Client: My target is a DUF1476 domain-containing protein from Epibacterium ulvae. The site is mostly helical, with leucines and phenylalanines among polar and charged residues, and my binder is a nanobody.

Target sequence: MTTFDERETAFENKFAHQQTLLFFALARSNKLLGLWAASILGKPKDAADAYAASLVHEELRTATPGRVLERVAEDLHNSRSMEAVAKKHSQLLADVIEDLYHNPNQRIPNPTALP

Starting nanobody: QVQLVESGGGLVQAGDSLRLSCAASGRSLSNYIIGWFRQALGKEREFVAVIGGNNDSTYYTDSVKGRFTISRDNAKNTVYLQMNSLKPEDTAVYYCARIFYVLLINDGQIIVRYYWGQGTQVTVSS

Structure prediction before any mutation:
């Protein structure tokens, strides 16, 4: 194997790890958004956990952008605006990414640990 | 971008098995996040299964869990959907897609992009 082949392989692995990081970050932030919404709705722990789990990968459900935010806003029965839901989601996503960015070894989370 | 070609669809009876293939031309599928979606007549496209890029983690919609298996064969540059115990409600055009995530740091958002194949028809008769 040449050094050029080793560099290309290393770059492709880093790209795959970053894509996995973003996949995990979105899934985690969707779960946290669900827990936030469940708290507003007064759901007990088991129902809150089930609701939050149902939002994980919601971005995949119909392959339609914005579905997580719309679903959460609809479920909240307009007790929060769509803008407020989007702002909360952005805060949660930033927190998740910041935690991952401060990994001193730049380790990308294993996607099998997704909820 | 990579072109995705689905194959393996057909007409089968309820209870049968079928394996769909998603192959790329001109570029490796290794390290890509690949998903299967389906669209029944008169319905919106819906998620079926996804396989992650770096460790082949998988996730399935509830209606296919235990019956469908997504897998990757990097030597053949192909992602498969093994469909067992098929039901008439599984009748649809099946699409594979490359799923690509873009972080918009300044907006605090992740955008999801989908690059679709042409689809393959699966018809399950009772």

Consultant: Everything I say about structures and binding comes from computed predictions, with nothing measured. Numbering runs sequentially along each chain, without an antibody scheme. Initially, the binder's CDR1 and CDR2 lie mainly along the target helix around Gln19, CDR3 reaches from there to the helix around Leu93, and the framework meets target Leu60, Arg61 and Ala63. Each step is compared with the baseline, the best design so far.

Client: The first step changes binder Tyr101 to Ser and Tyr114 to Phe. What happens?

Consultant: Tyr101 rests against target Leu22, Phe23 and Leu26, with a backbone hydrogen bond to Gln19. Tyr114 touches target Ala63 and hydrogen-bonds to the Glu59 backbone. The pair is predicted to bind worse. Ser101 keeps only Gln19 and Leu22, Phe114 loses the hydrogen bond, and the binder shifts. Either replacement could be responsible.

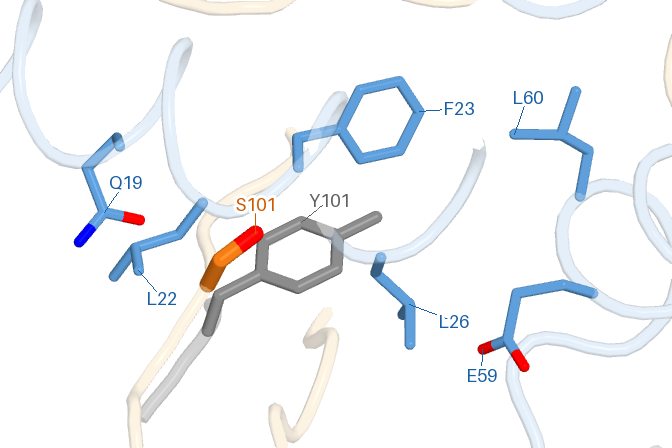
Tyr101 to Ser, with the old side chain gray, the new one orange, and target residues including Gln19, Leu22, Phe23 and Leu26 blue. In every panel, a dashed line is a polar contact in that particular model; some don't hold up in repeat predictions, and the text doesn't count them.

Client: What about Val102 to Thr, in CDR3?

Consultant: Val102 only grazes target Leu22. This version is predicted to bind better and becomes the baseline. Thr102 makes the same faint contact, while binder Ser57 leaves target Pro111. A hydroxyl may suit a position with so little packing, but the contacts do not explain the gain.

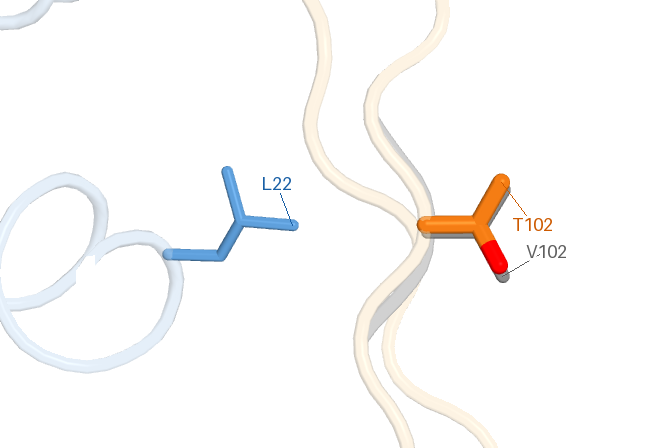
Val102 to Thr, beside target Leu22.

Client: And Tyr101 to Trp?

Consultant: The tyrosine covers target Leu22, Phe23 and Leu26. With tryptophan, the design is predicted to bind far worse. The new ring keeps Leu22 and Phe23, and the backbone bond to Gln19 survives, but Leu26 is lost. Binder Ile33 also leaves target Gln19. I infer that this patch needs a particular shape, which extra aromatic surface cannot supply.

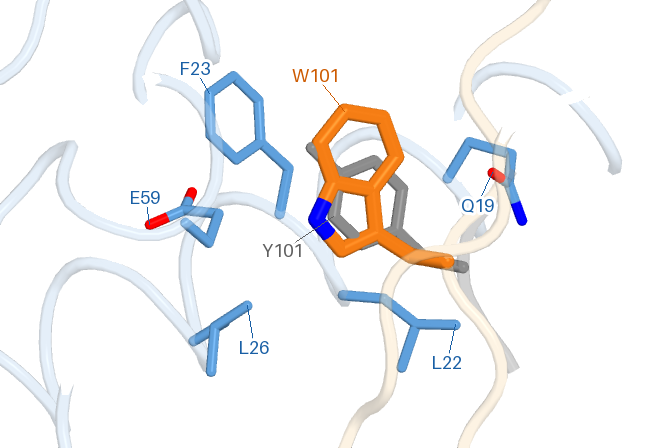
Tyr101 to Trp, with target Gln19, Leu22, Phe23 and Leu26.

Client: How does Ile110 to Phe fare?

Consultant: This CDR3 isoleucine bridges two target helices, touching Leu22, Ala25 and Leu26 on one and Leu93 on the other. The replacement is predicted to bind far worse. Phe110 retains only Leu22 and Leu93, and binder Leu103 loses target Leu22. A flat, rigid ring probably cannot fill the space that a branched chain does.

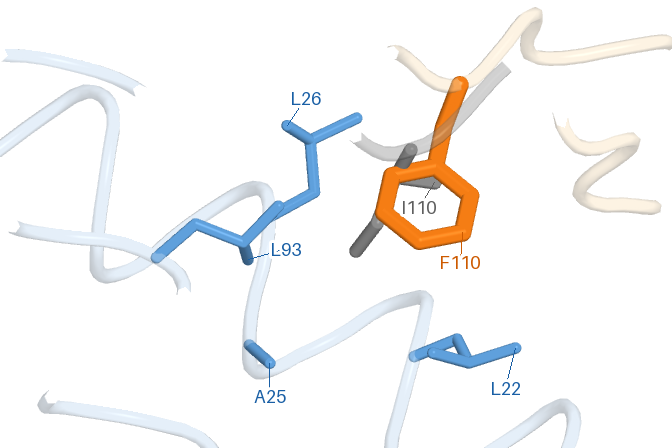
Ile110 to Phe, among target Leu22, Ala25, Leu26 and Leu93.

Client: What does Ser57 to Lys do in CDR2?

Consultant: Ser57 has no lasting target contact in the baseline. The lysine version is predicted to bind worse. It gains a hydrogen bond to the backbone of target Ile108, while binder Val112 loses target Glu59. The new bond may not repay the cost of restraining a long, flexible side chain.

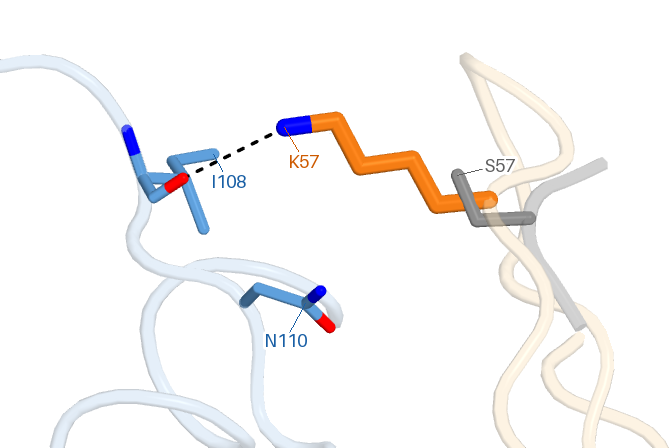
Ser57 to Lys, near target Ile108 and Asn110.

Client: Suppose Asn31 to Tyr comes together with Tyr101 to Asn.

Consultant: Asn31, in CDR1, touches target Glu12 and Ala16, while Tyr101 occupies its hydrophobic patch. Together they give a design predicted to bind far worse. Tyr31 adds target Asn13. Asn101 makes extra hydrogen bonds to target Gln19 but gives up Phe23 and Leu26, and binder Val112 and Tyr114 lose contacts with target Glu59. Polar bonds seem a poor substitute for the ring's packing, though neither replacement is isolated.

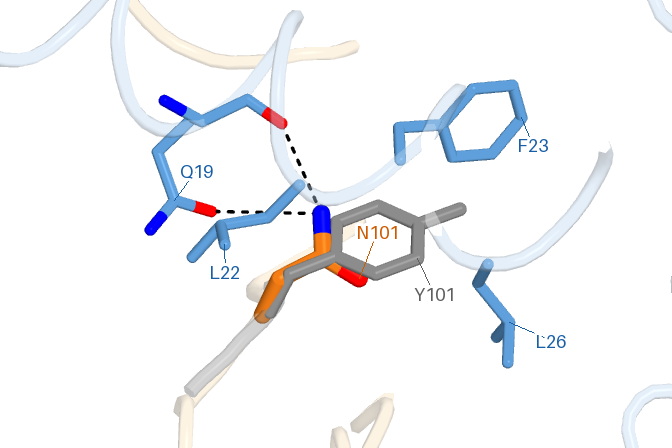
Tyr101 to Asn, with target Gln19, Leu22, Phe23 and Leu26.

Client: What about binder Gly108 to Thr?

Consultant: This CDR3 glycine hydrogen-bonds through its backbone to target Ser90. Predicted binding is about the same, so glycine stays. Thr108 preserves the bond, while neighbouring Asp107 trades its own bond to Ser90 for contact with target Ala94 and Ile97. A backbone interaction can plausibly survive a change of side chain.

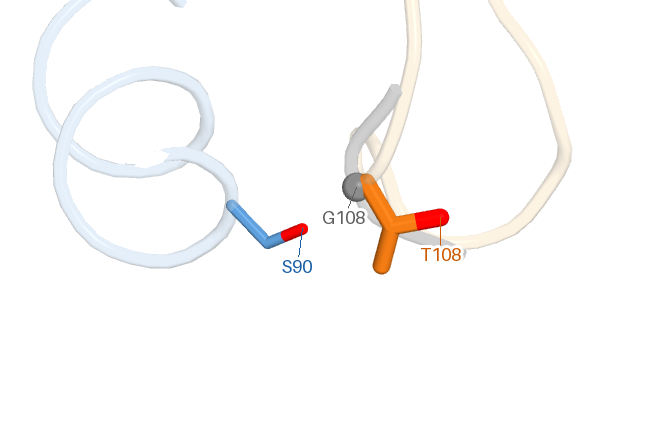
Gly108 to Thr, beside target Ser90.

Client: And Tyr59 to Asp?

Consultant: Tyr59, in CDR2, hydrogen-bonds to target His57 and lies against both His57 and Thr112. The aspartate design is predicted to bind about as well, leaving the baseline unchanged. Asp59 keeps only Thr112, and some packing elsewhere disappears. The His57 interaction therefore appears dispensable.

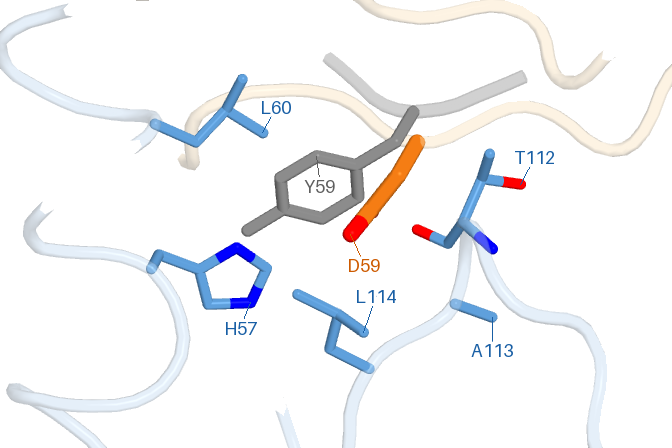
Tyr59 to Asp, with target His57, Leu60 and Thr112.

Client: The next step pairs Asn31 to Pro with Ser57 to Val.

Consultant: Asn31 meets target Glu12 and Ala16, and Ser57 still lacks a stable partner. The combination is predicted to bind better, and both replacements join Thr102 in the baseline. Pro31 touches target Glu12 and Phe15, Val57 reaches target Thr20 and Phe24, and binder Asp56 gains a hydrogen bond to Thr20. Proline may steady CDR1 while valine adds hydrophobic contact, but their contributions cannot be separated.

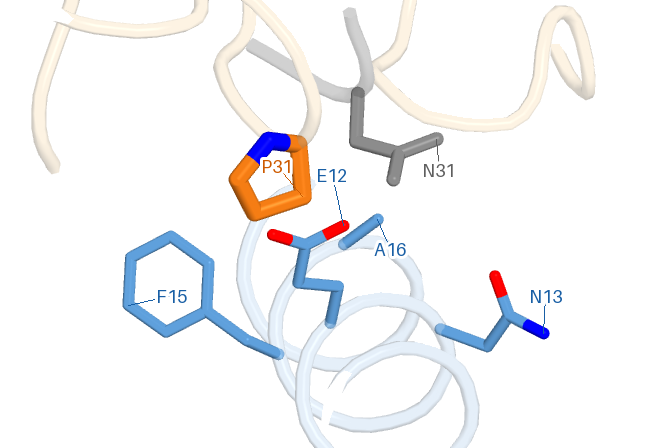
Asn31 to Pro, with target Glu12, Asn13, Phe15 and Ala16.

Client: What follows from Phe100 to Gln?

Consultant: Phe100, in CDR3, lies against target Phe15 and Gln19. With glutamine, the nanobody is predicted to bind better, so this is carried forward. Gln100 merely brushes Gln19. Elsewhere, binder Tyr114 now rests against target Glu59 and hydrogen-bonds to its side chain instead of its backbone. The benefit may be indirect, through the way CDR3 settles.

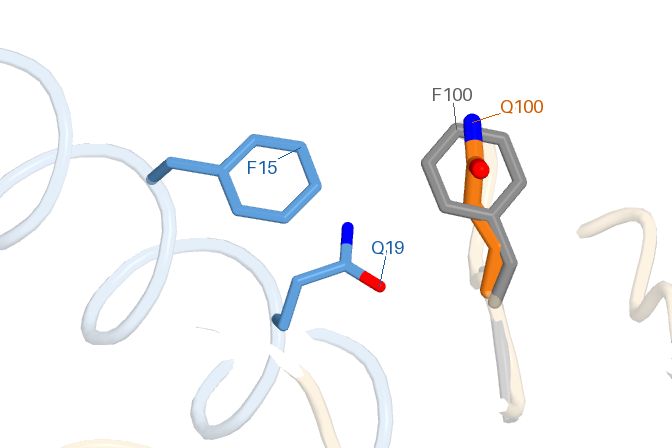
Phe100 to Gln, near target Phe15 and Gln19.

Client: How about binder Val112 to Lys?

Consultant: This CDR3 valine leans on target Glu59. The replacement is predicted to bind worse. Lys112 forms a salt bridge with Glu59, touches target Leu26, and hydrogen-bonds to the backbones of Glu59 and Thr62. However, binder Tyr114 loses its Glu59 bond, and framework Phe37 loses target Leu60 and Ala63. The new interactions seem to displace more useful ones.

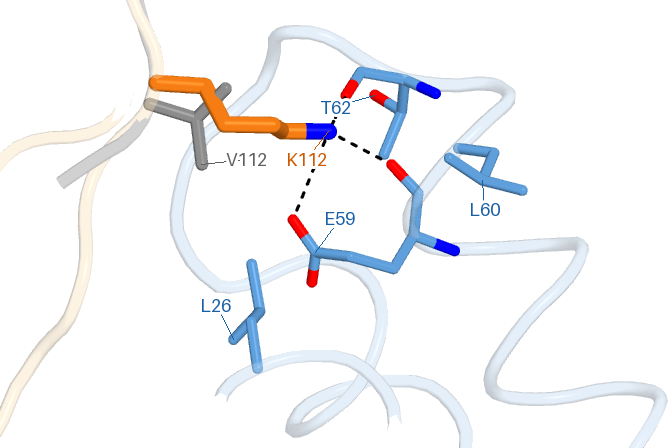
Val112 to Lys, with target Leu26, Glu59, Leu60 and Thr62.

Client: And Gly52 to Leu, in CDR2?

Consultant: Gly52 makes no consistent target contact. Predicted binding hardly changes, and leucine is not adopted. Leu52 reaches target Phe23 and Phe24, but binder Val57 loses Phe24, and binder Tyr59 loses target His57 and Leu60. The gains and losses may simply cancel.

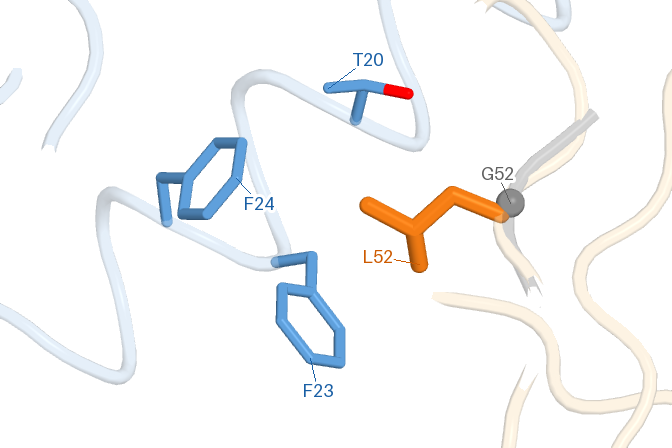
Gly52 to Leu, near target Thr20, Phe23 and Phe24.

Client: What if Tyr59 to Thr accompanies Tyr114 to His?

Consultant: Tyr59 now touches target His57 and Leu60. Tyr114 bonds to target Glu59 and lies against it, Ala63 and Pro65. This pair is predicted to bind worse. Thr59 makes only glancing contacts, His114 keeps just Ala63, and framework Phe47 loses target Arg61, although binder Glu44 gains a salt bridge there. The earlier tolerance of Asp59 points toward position 114, but that involves a different replacement and baseline.

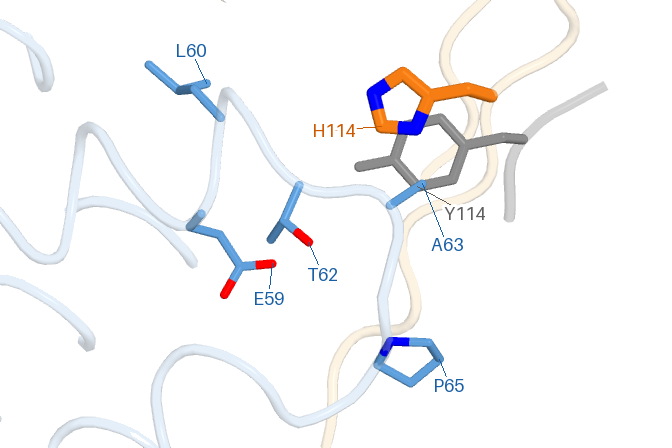
Tyr114 to His, with target Glu59, Ala63 and Pro65.

Client: Then Gly108 to Ile with Gln109 to Arg, both in CDR3?

Consultant: Gly108 has its backbone bond to target Ser90, and Gln109 skims Ser90 and Leu93. The result is predicted to bind about equally well, so neither is kept. Binder Ile108 retains the bond and adds packing against target Ser90, Leu93 and Ala94, while Arg109 stays peripheral. The added contact brings no evident benefit.

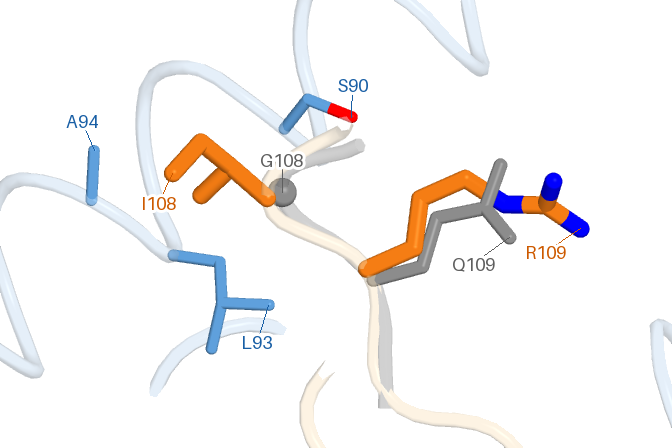
Gly108 to Ile and Gln109 to Arg, beside target Ser90, Leu93 and Ala94.

Client: And Gln109 to Arg alone?

Consultant: Again, the glutamine scarcely reaches target Ser90 and Leu93. Predicted binding is essentially unchanged, and the baseline stands. Arginine touches the same residues just as lightly, which suggests that neither side chain contributes much.

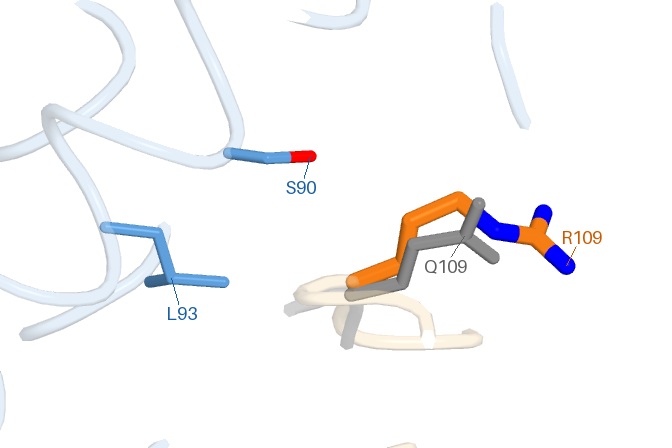
Gln109 to Arg, near target Ser90 and Leu93.

Client: What happens with Tyr101 to Gly?

Consultant: Tyr101 still spans target Leu22, Phe23 and Leu26, with its backbone bonded to Gln19. Without the side chain, the design is predicted to bind far worse. Only the backbone bond remains, while framework Phe37 loses target Leu60 and Phe47 loses target Arg61. The ring probably both fills its own patch and helps seat the framework.

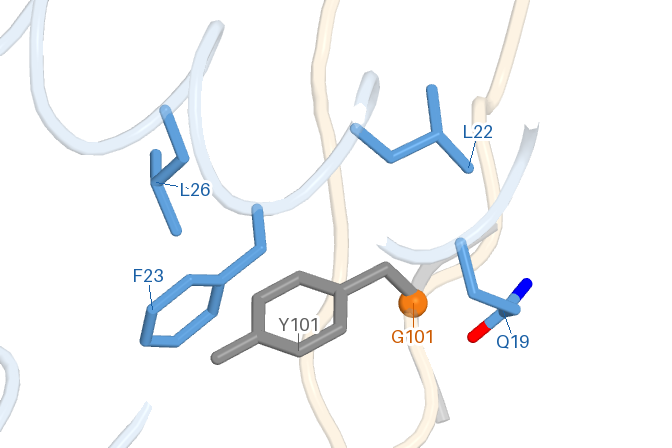
Tyr101 to Gly, with target Gln19, Leu22, Phe23 and Leu26.

Client: Which design comes out best overall?

Consultant: The one carrying Asn31 to Pro, Ser57 to Val, Phe100 to Gln and Val102 to Thr. It is predicted to bind far better than the start, and its interface is modelled with confidence.

Final nanobody: QVQLVESGGGLVQAGDSLRLSCAASGRSLSPYIIGWFRQALGKEREFVAVIGGNNDVTYYTDSVKGRFTISRDNAKNTVYLQMNSLKPEDTAVYYCARIQYTLLINDGQIIVRYYWGQGTQVTVSS

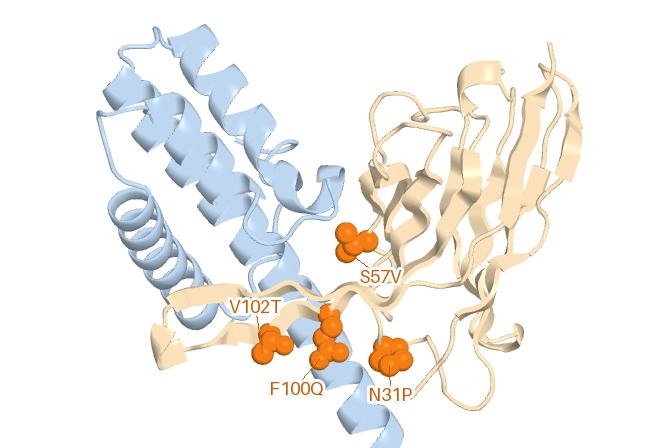
The final complex, with the target pale blue, the binder pale orange, and side chains that differ from the start as orange spheres.

Client: So what does this target want from a binder?

Consultant: The predictions favor closely fitted hydrophobic packing from CDR3: tyrosine at 101 against target Leu22, Phe23 and Leu26, and branched isoleucine at 110 between target Leu22, Leu26 and Leu93. They also favor preserving the second patch, where binder Val112 and Tyr114 meet target Glu59, and framework Phe37, Phe47 and Trp116 cover target Leu60, Arg61 and Ala63. Those framework residues are never replaced, so their importance is inferred from contacts.

Around these patches, the predictions favor binder Pro31 together with Val57, and neutral polar side chains at 100 and 102. Binder positions 52, 108 and 109 tolerate the replacements tried without gaining, as does 59 with aspartate. The changes to avoid are shrinking or enlarging Tyr101, putting phenylalanine at 110, and placing lysine at 57 or 112. A new hydrogen bond or salt bridge is not expected to help here when it costs established packing.